# A nanobody against the antirestriction protein ArdA

A tyrosine on a helix of ArdA, an antirestriction protein from Bifidobacterium, was the landmark of the site studied here. Beside it lay a loop carrying a glycine and two methionines, and a strand bearing histidine, aspartate and another tyrosine.

Target sequence: MPSSQSTVASLRLVPYEIRVYVANLAAYNAGMMRGDWITLPVSQTDLDDFLDEHVYQWHGADDEYAIHDYEQDGLLARLDWKVYEYQDLDELNALATLAKERLTTDEDWDRLGLAIDYCLPGSADAVTLCNAILQLDDVAYSPYDLPDNVTVENTPDREERYGYDKINRDPDVRRAILDGGLDCYFDFAKYGRDDVASGYVELGDYGWLDCSQPVPDADKYSRYEVLDAAGLG

Starting nanobody: QVQLAESGGGLVQPGGSLRLSCSASGGIDSIRYMGWYRQAPGKQRELVASIMLGVLGITNYADSVKGRFTISRDNVEKRVYLEMNNLKPEDTAVYYCNAQDKEDAYWGQGTQVTVSS

Predicted complex (target, then binder):
């Protein structure tokens, strides 16, 4: 029956959201579940209320939590980033908050992805990711300057898009190849690939990273400064 | 309704090994925690080992069994296992499978483990 093949879609997190299961450690060590799911970002008041109502105050034990599960969706999926058992919720909340506030365009997300892949240490923690978001304008990223008829959708090969960008940025070459109607004979992907193979650039969907430029200082902002910038401190 | 079925108990000599198995069935979609408890005669039921069924797979062990027992899971079959090595007479007890969701705990009927010469 063709009409019976409709899929019940599960709720998906929006790209900046982080959803984690927060457990009371003393309860867990005693063989009991006490905890709940929370979706970040939230206000500091809502985080405090969540911990008090759903996690803390178990039989007079010390108020300690750990993260015992998370959704492989939203920000964690978008960044291919893992939450660890003893990660600080305030830092995760800051990360989700800054992502919501600062990553508003496809270019912002593209720029951050390149920074994570090529500018940050391979074991970046939440404060390091927040530093990257706060310094996004310092990532040496250039949006593609493409001819009007070239889009991400109709030209999905990144090397081809970059090849168009290289040509379009040079007025004499643009005139000869694109305006002159010679584009059907030109291998844009091959032209773009030489810079990537040489290590001069790394390509995103909407722009490219100049690998010859300095990277942002991953330690510029302390934990306190990151929380303050997120309005949580 | 969640139903738990244990297997693998028995009589074994000191230093021996056993493998307990527990399968969960029924309305199990919300179960996030499974574990093993034991109760010796005249004693209270105590945690032996537990595992979270989420992506992190966090485990917990009683101090008395660390290094000798290993809990593991099969999320496809909705099973947990307890590998018990270097068994001692003080491990003699009825072993219960436990599963928990946010609101309730569920228990199996228990399987006897006896460690004796």
């Amino acid at each position: 029956m063709p009409s019976s093949q409709s899929t019940v879609a599960s709720l998906r997190l929006v790209p900046y959201e982080i959803r984690v299961y927060v457990a009371n450690l003393a309860a867990y060590n005693a063989g009991m579940m006490r905890g709940d799911w929370i979706t970040l970002p939230v206000s500091q008041t809502d985080l405090d209320d969540f911990l008090d109502e759903h996690v803390y105050q178990w039989h007079g034990a010390d108020d300690e939590y750990a993260i015992h599960d998370y959704e492989q969706d939203g920000l964690l999926a978008r960044l291919d980033w893992k939450v660890y058992e003893y990660q600080d919720l305030d830092e995760l909340n800051a990360l989700a908050t800054l992502a919501k506030e600062r990553l508003t365009t496809d270019e912002d997300w593209d720029r951050l992805g390149l920074a994570i892949d090529y500018c940050l240490p391979g074991s970046a923690d939440a404060v390091t990711l927040c530093n990257a978001i706060l310094q996004l304008d310092d990532v040496a990223y250039s949006p593609y300057d493409l001819p009007d008829n070239v889009t991400v959708e109709n030209t999905p090969d990144r090397e081809e898009r970059y090849g168009y960008d290289k040509i379009n940025r040079d007025p004499d070459v643009r005139r000869a190849i694109l305006d002159g109607g010679l584009d059907c004979y030109f291998d844009f992907a091959k032209y773009g690939r030489d810079d990537v193979a040489s290590g001069y650039v790394e390509l995103g969907d909407y722009g490219w990273l100049d690998c010859s430029q300095p990277v942002p200082d991953a330690d510029k902002y302390s934990r306190y400064e990151v929380l303050d910038a997120a309005g949580l401190g | 309704q969640v139903q738990l079925a244990e297997s693998g108990g028995g009589l074994v000599q000191p230093g021996g090994s056993l493998r307990l198995s527990c399968s969960a069935s029924g309305g199990i979609d919300s179960i996030r925690y499974m574990g093993w408890y034991r109760q010796a005669p005249g004693k209270q039921r105590e945690l032996v080992a537990s595992i979270m069924l989420g992506v992190l797979g966090i485990t917990n062990y009683a101090d008395s069994v660390k290094g000798r027992f290993t809990i593991s899971r099969d999320n496809v079959e909705k099973r947990v296992y307890l590998e018990m090595n270097n068994l001692k007479p003080e491990d003699t007890a009825v072993y219960y499978c436990n599963a928990q969701d946010k609101e309730d705990a569920y228990w199996g009927q228990g399987t006897q483990v006896t460690v004796s010469s």

Every structure and effect reported here came from computational prediction, not measurement. Numbering is sequential along each chain and follows no antibody scheme.

At the start, the binder's CDR2 lay against target Y28 and the I67–Y70 strand. CDR1, CDR3 and the framework gathered around the target's G31–M33 loop, while binder R32 and K102 formed salt bridges with target D69 and D36, respectively. Each round altered the template, meaning the best design so far.

## Round 1: L56Y + Q100L

The binder was changed by L56Y + Q100L, and severe impairment of binding was predicted. In the template, L56 of CDR2 rested against target I67, H68 and Y70, and Q100 of CDR3 hydrogen-bonded to the backbone of target G31 and M33. The variant could not be placed reliably. Crowding by the ring or loss of the amide's bonds could have been responsible.

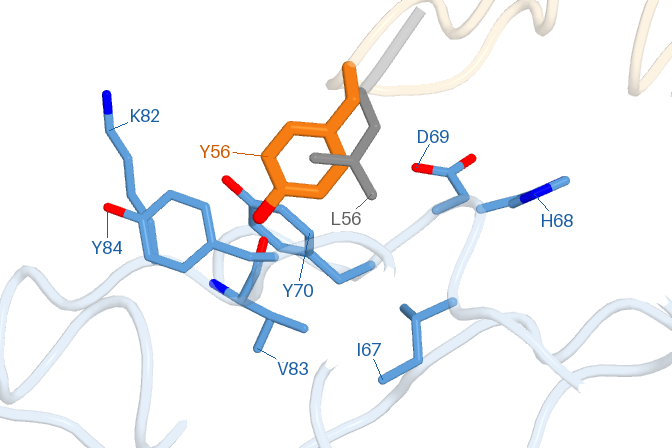
L56Y laid onto the earlier pose, with the old side chain gray, the new one orange, and target residues including I67, H68 and Y70 blue. Only one of the repeated predictions is pictured each time, with dashes for its possible hydrogen bonds; the text counts only contacts that most of the models share.

## Round 2: Y33L

The takeaway for Y33L was that predicted binding improved. In CDR1, Y33 had touched target Y28, G31 and M33 and hydrogen-bonded to the G31 backbone. Leucine kept only Y28 and M33, while binder M52 gained contact with target Y21. The lost bond may have been worth little, since a hydroxyl must shed water to enter an interface. This variant became the template.

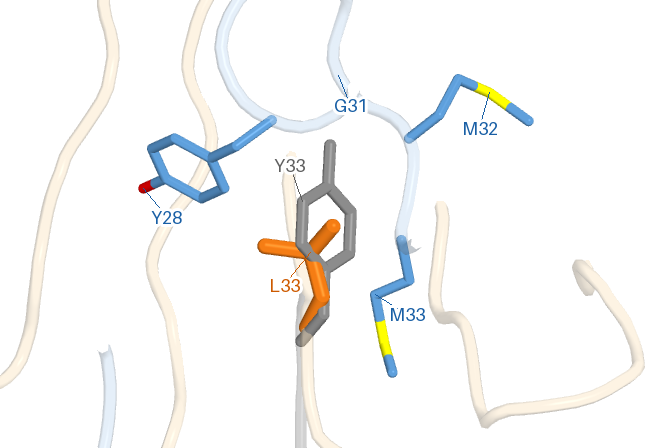
Y33L beside target Y28, G31, M32 and M33.

## Round 3: R32K + S50Y

Introduced together, R32K + S50Y gave a predicted affinity that was badly compromised. R32 of CDR1 had met target M33 and D69, and S50 of CDR2 had only grazed target Y28. In a shifted pose, the new tyrosine lay on target M33, and the lysine met target W37 and E71 but approached the like charge of R19. Binder Y37 and L47 lost their hold on target G31. Added bulk at position 50 may have displaced the binder, though neither replacement was tested alone.

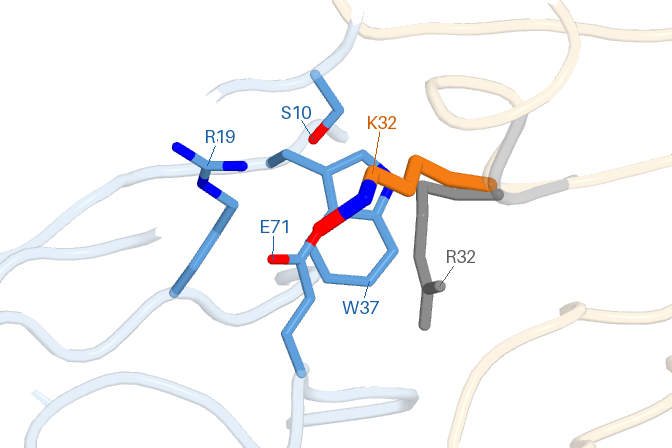
R32K near target R19, W37 and E71, with the old binder laid onto the new pose.

## Round 4: V55W

The V55W variant was modelled as a much worse binder than the template. V55 of CDR2 had nestled against target Y70 and Q72, its backbone hydrogen-bonded to target D69. No dependable pose emerged with tryptophan, perhaps because the indole could not fit while that backbone bond held.

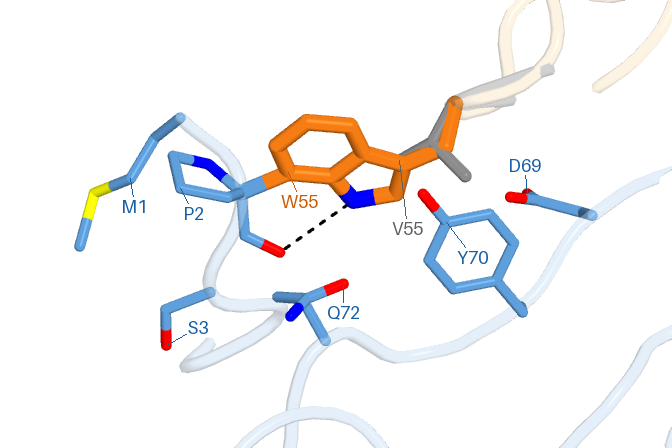
V55W with target D69, Y70, Q72 and the target's N-terminal residues.

## Round 5: G54D

For G54D, the computed binding outlook was strongly negative. G54 of CDR2 had just brushed target D69, and the variant's placement was uncertain. An aspartate here would probably bring two negative charges together, and might also restrict a loop that relied on glycine's flexibility.

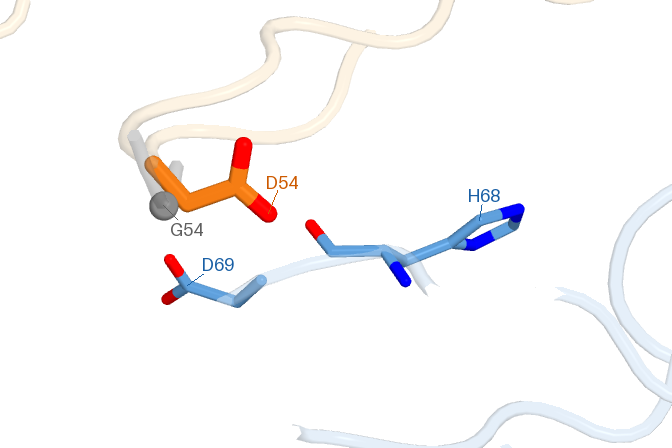
G54D next to target H68 and D69.

## Round 6: R32G

R32G was predicted to be a roughly neutral change. Glycine gave up the salt bridge to target D69 and nearly all contact with target M33. The bridge evidently contributed little overall, as is common for ion pairs that compete with water. The template kept R32.

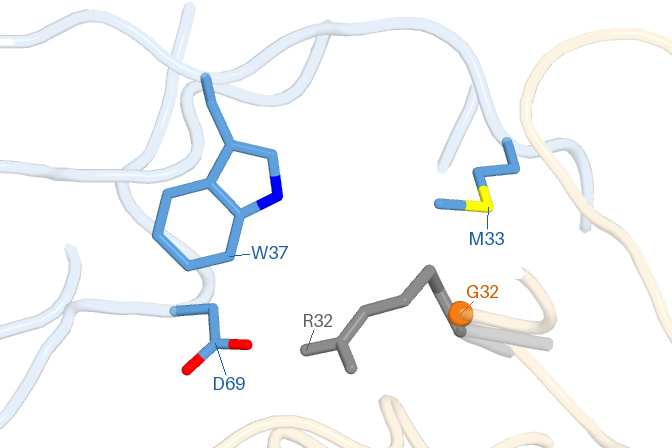
R32G with target M33, W37 and D69.

## Round 7: G54S

The binder was changed by G54S, and what followed was impairment of predicted binding. Where glycine had scarcely reached target D69, serine pressed against it and hydrogen-bonded to the backbone of target H68. These gains did not explain the decline. Together with G54D, the result suggested that even a small, uncharged side chain strained this part of the loop.

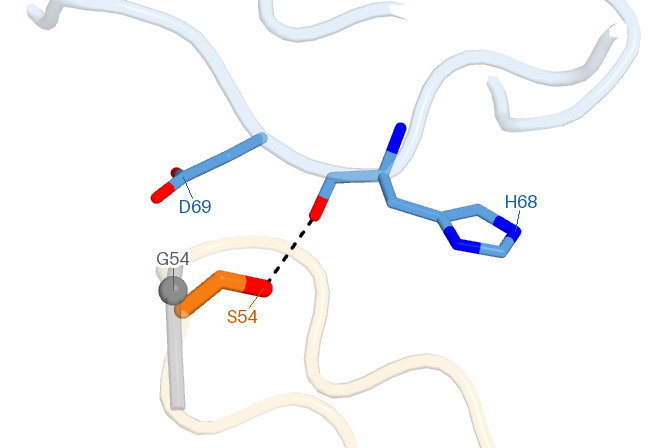
G54S beside target H68 and D69.

## Round 8: V55S + L56F

With V55S + L56F, the finding was that modelled binding deteriorated sharply. The original CDR2 pair had covered target I67, H68, Y70 and Q72, whereas the variant had no trustworthy pose. Serine offered less nonpolar surface and phenylalanine demanded more room, but their effects could not be separated.

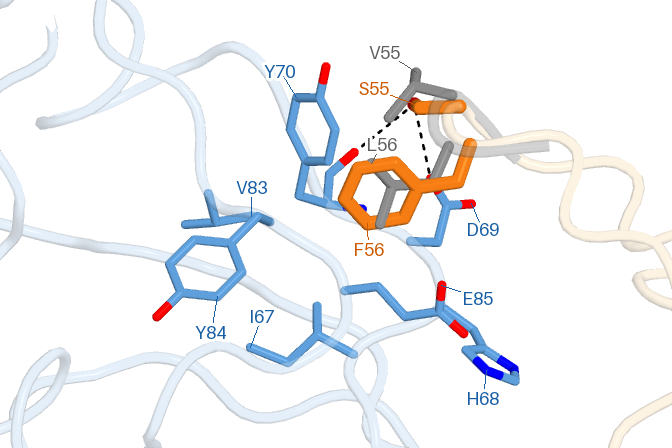
V55S + L56F along target I67, H68, D69 and Y70.

## Round 9: L33F

Introduced into the binder, L33F left predicted affinity essentially conserved. Phenylalanine retained leucine's contacts with target Y28 and M33 and reached G31, as tyrosine once had. Because the ring was tolerated, the hydroxyl seemed the likelier drawback of the original Y33. Leucine stayed in the template.

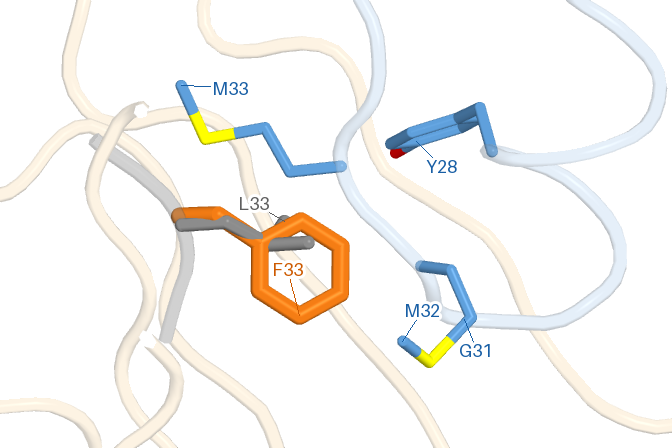
L33F among target Y28, G31, M32 and M33.

## Round 10: I58V + A105Q

The I58V + A105Q variant was predicted to bind better than the template. In CDR2, valine preserved isoleucine's backbone hydrogen bond to target Y28 and its packing against Y28, H68 and E85. In CDR3, glutamine reached target M32, where alanine had made no lasting contact. Either the trimmer fit or the longer reach could have helped, and both replacements were carried forward.

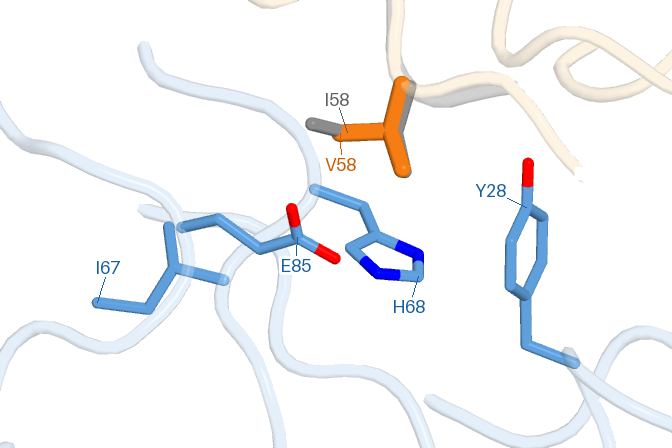
I58V with target Y28, I67, H68 and E85.

## Round 11: V58Y

The modelled outlook for V58Y was much poorer binding. Tyrosine kept the backbone bond to target Y28 and added a hydrogen bond to the backbone of target E85, but no longer packed against Y28. Isoleucine and valine had both done so, suggesting that a compact side chain against this ring mattered more than an extra polar bond.

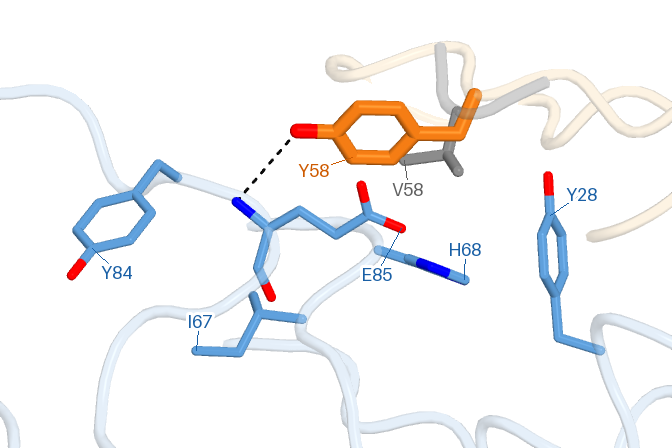
V58Y near target Y28, H68, Y84 and E85.

## Round 12: R32F

R32F was assessed as a probably weaker binder in the prediction. In this template, R32 lay against target M33 and W37; phenylalanine exchanged W37 for target Y21. Meanwhile, binder M52 lost target Y21 and binder L33 lost target Y28. Since glycine had been tolerated earlier, disturbance of neighbours by the ring was a likelier cause than the absence of arginine.

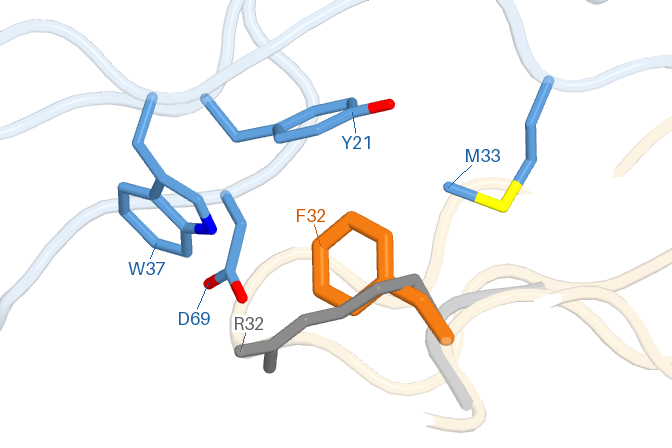
R32F among target Y21, M33, W37 and D69.

## Round 13: L56V

Changing the binder by L56V led to a large impairment of computed binding. Valine still met target H68 and Y70 and added D69, but lost leucine's contact with target I67. Shorter and branched closer to the backbone, it probably could not fill the space along this strand.

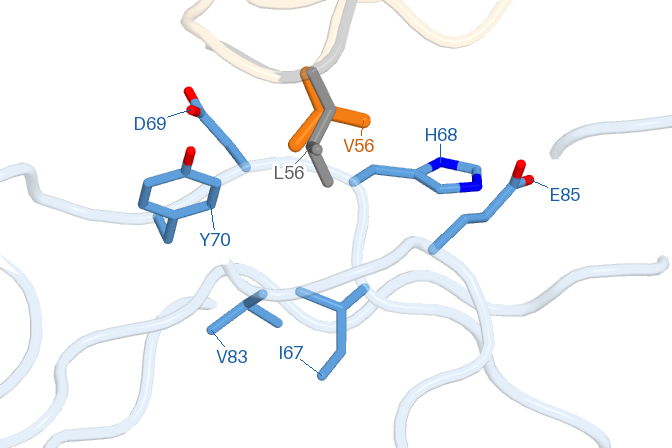
L56V against target I67, H68, D69 and Y70.

## Round 14: L56M + K102M

The takeaway for L56M + K102M was improved predicted binding. M56 kept leucine's contacts with target I67, H68 and Y70 and extended to D69, Y84 and E85, plausibly helped by its flexible, unbranched chain. In CDR3, M102 traded the salt bridge with target D36 for packing against Y21 and D36. Binder L33 lost touch with target Y28. Neither methionine could be credited alone, and both entered the template.

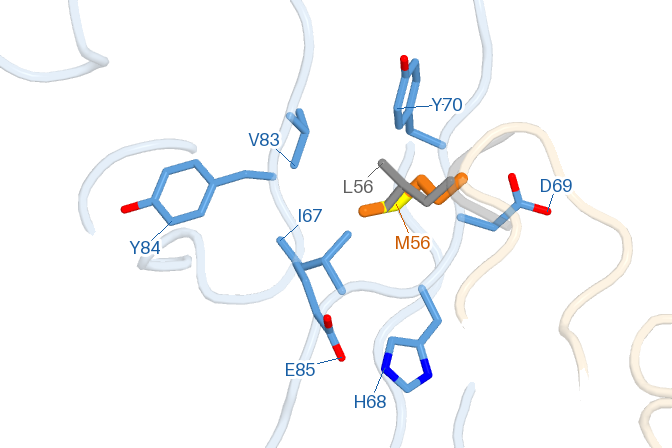
L56M with target I67–Y70 and V83–E85.

## Round 15: G54W + M56F

Introduced together, G54W + M56F gave a severely compromised modelled affinity. The template's light touch on target D69 and broad methionine contact from target I67 to E85 gave way to an unresolved binding mode. Either rigid ring could have crowded CDR2 away from the strand.

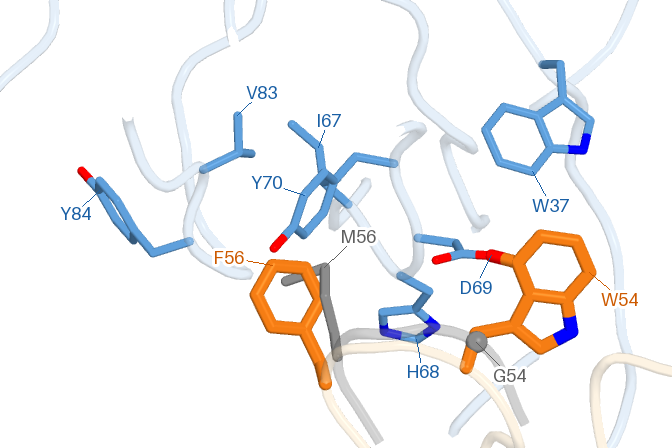
G54W + M56F near target W37, I67–Y70 and Y84.

## Round 16: L33W + G54Y

The L33W + G54Y variant was expected to bind far worse than the template. Tryptophan added target Y28 and G31 to leucine's contact with M33. Tyrosine, replacing a glycine that hardly met the target, lay against target W37, D69 and E71 and hydrogen-bonded to E71. The richer contacts did not account for the result, although it matched the decline in every other variant lacking G54.

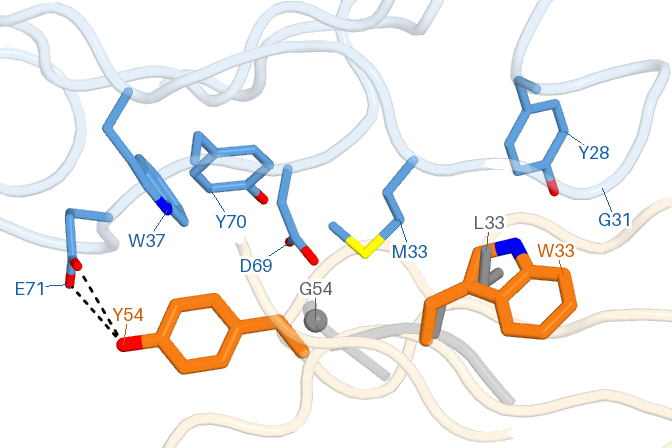
L33W + G54Y with target Y28, M33, W37, D69 and E71.

## The design with Y33L + L56M + I58V + K102M + A105Q

The best design came from round 14. Its interface was modelled with confidence, and its predicted binding was far better than that of the starting nanobody.

Final sequence: QVQLAESGGGLVQPGGSLRLSCSASGGIDSIRLMGWYRQAPGKQRELVASIMLGVMGVTNYADSVKGRFTISRDNVEKRVYLEMNNLKPEDTAVYYCNAQDMEDQYWGQGTQVTVSS

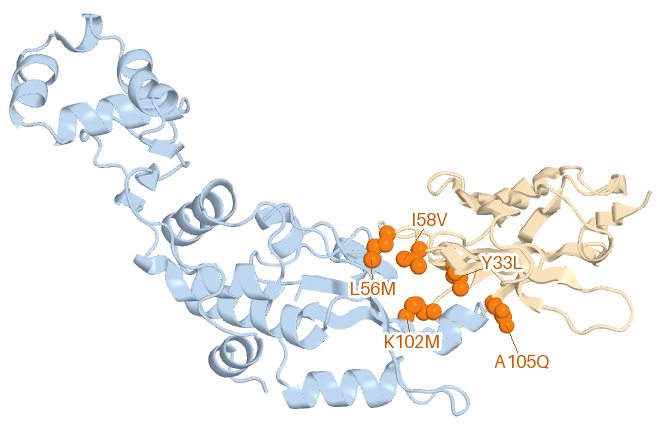
The whole final complex, with the target pale blue, the binder pale orange and the side chains changed from the start as orange spheres.

## What the predictions favored

CDR2 carried much of the interface, spanning target Y28 and the I67–Y70 strand. The predictions favored glycine at binder position 54, valine at 55, a long aliphatic side chain such as methionine or leucine at 56, and a compact branched one at 58. Binder M52 also lay against target Y28, and binder T59 and N60 hydrogen-bonded to it, though these positions were never varied.

At the target's G31–M33 loop, leucine or phenylalanine was preferred to tyrosine at binder position 33, while binder Y37 and Q100 bonded to the target backbone. Binder M102 and Q105 added packing, each supported only as part of a pair. The salt bridges from binder positions 32 and 102 appeared dispensable.

The predictions argued against any side chain at binder position 54, shortening 56 to valine, and the aromatic residues tried at 32, 55 and 58. Rings at 50 and 56 also fared poorly, though only tested alongside other replacements. Overall, they favored a close aliphatic fit over added bulk or extra hydrogen bonds.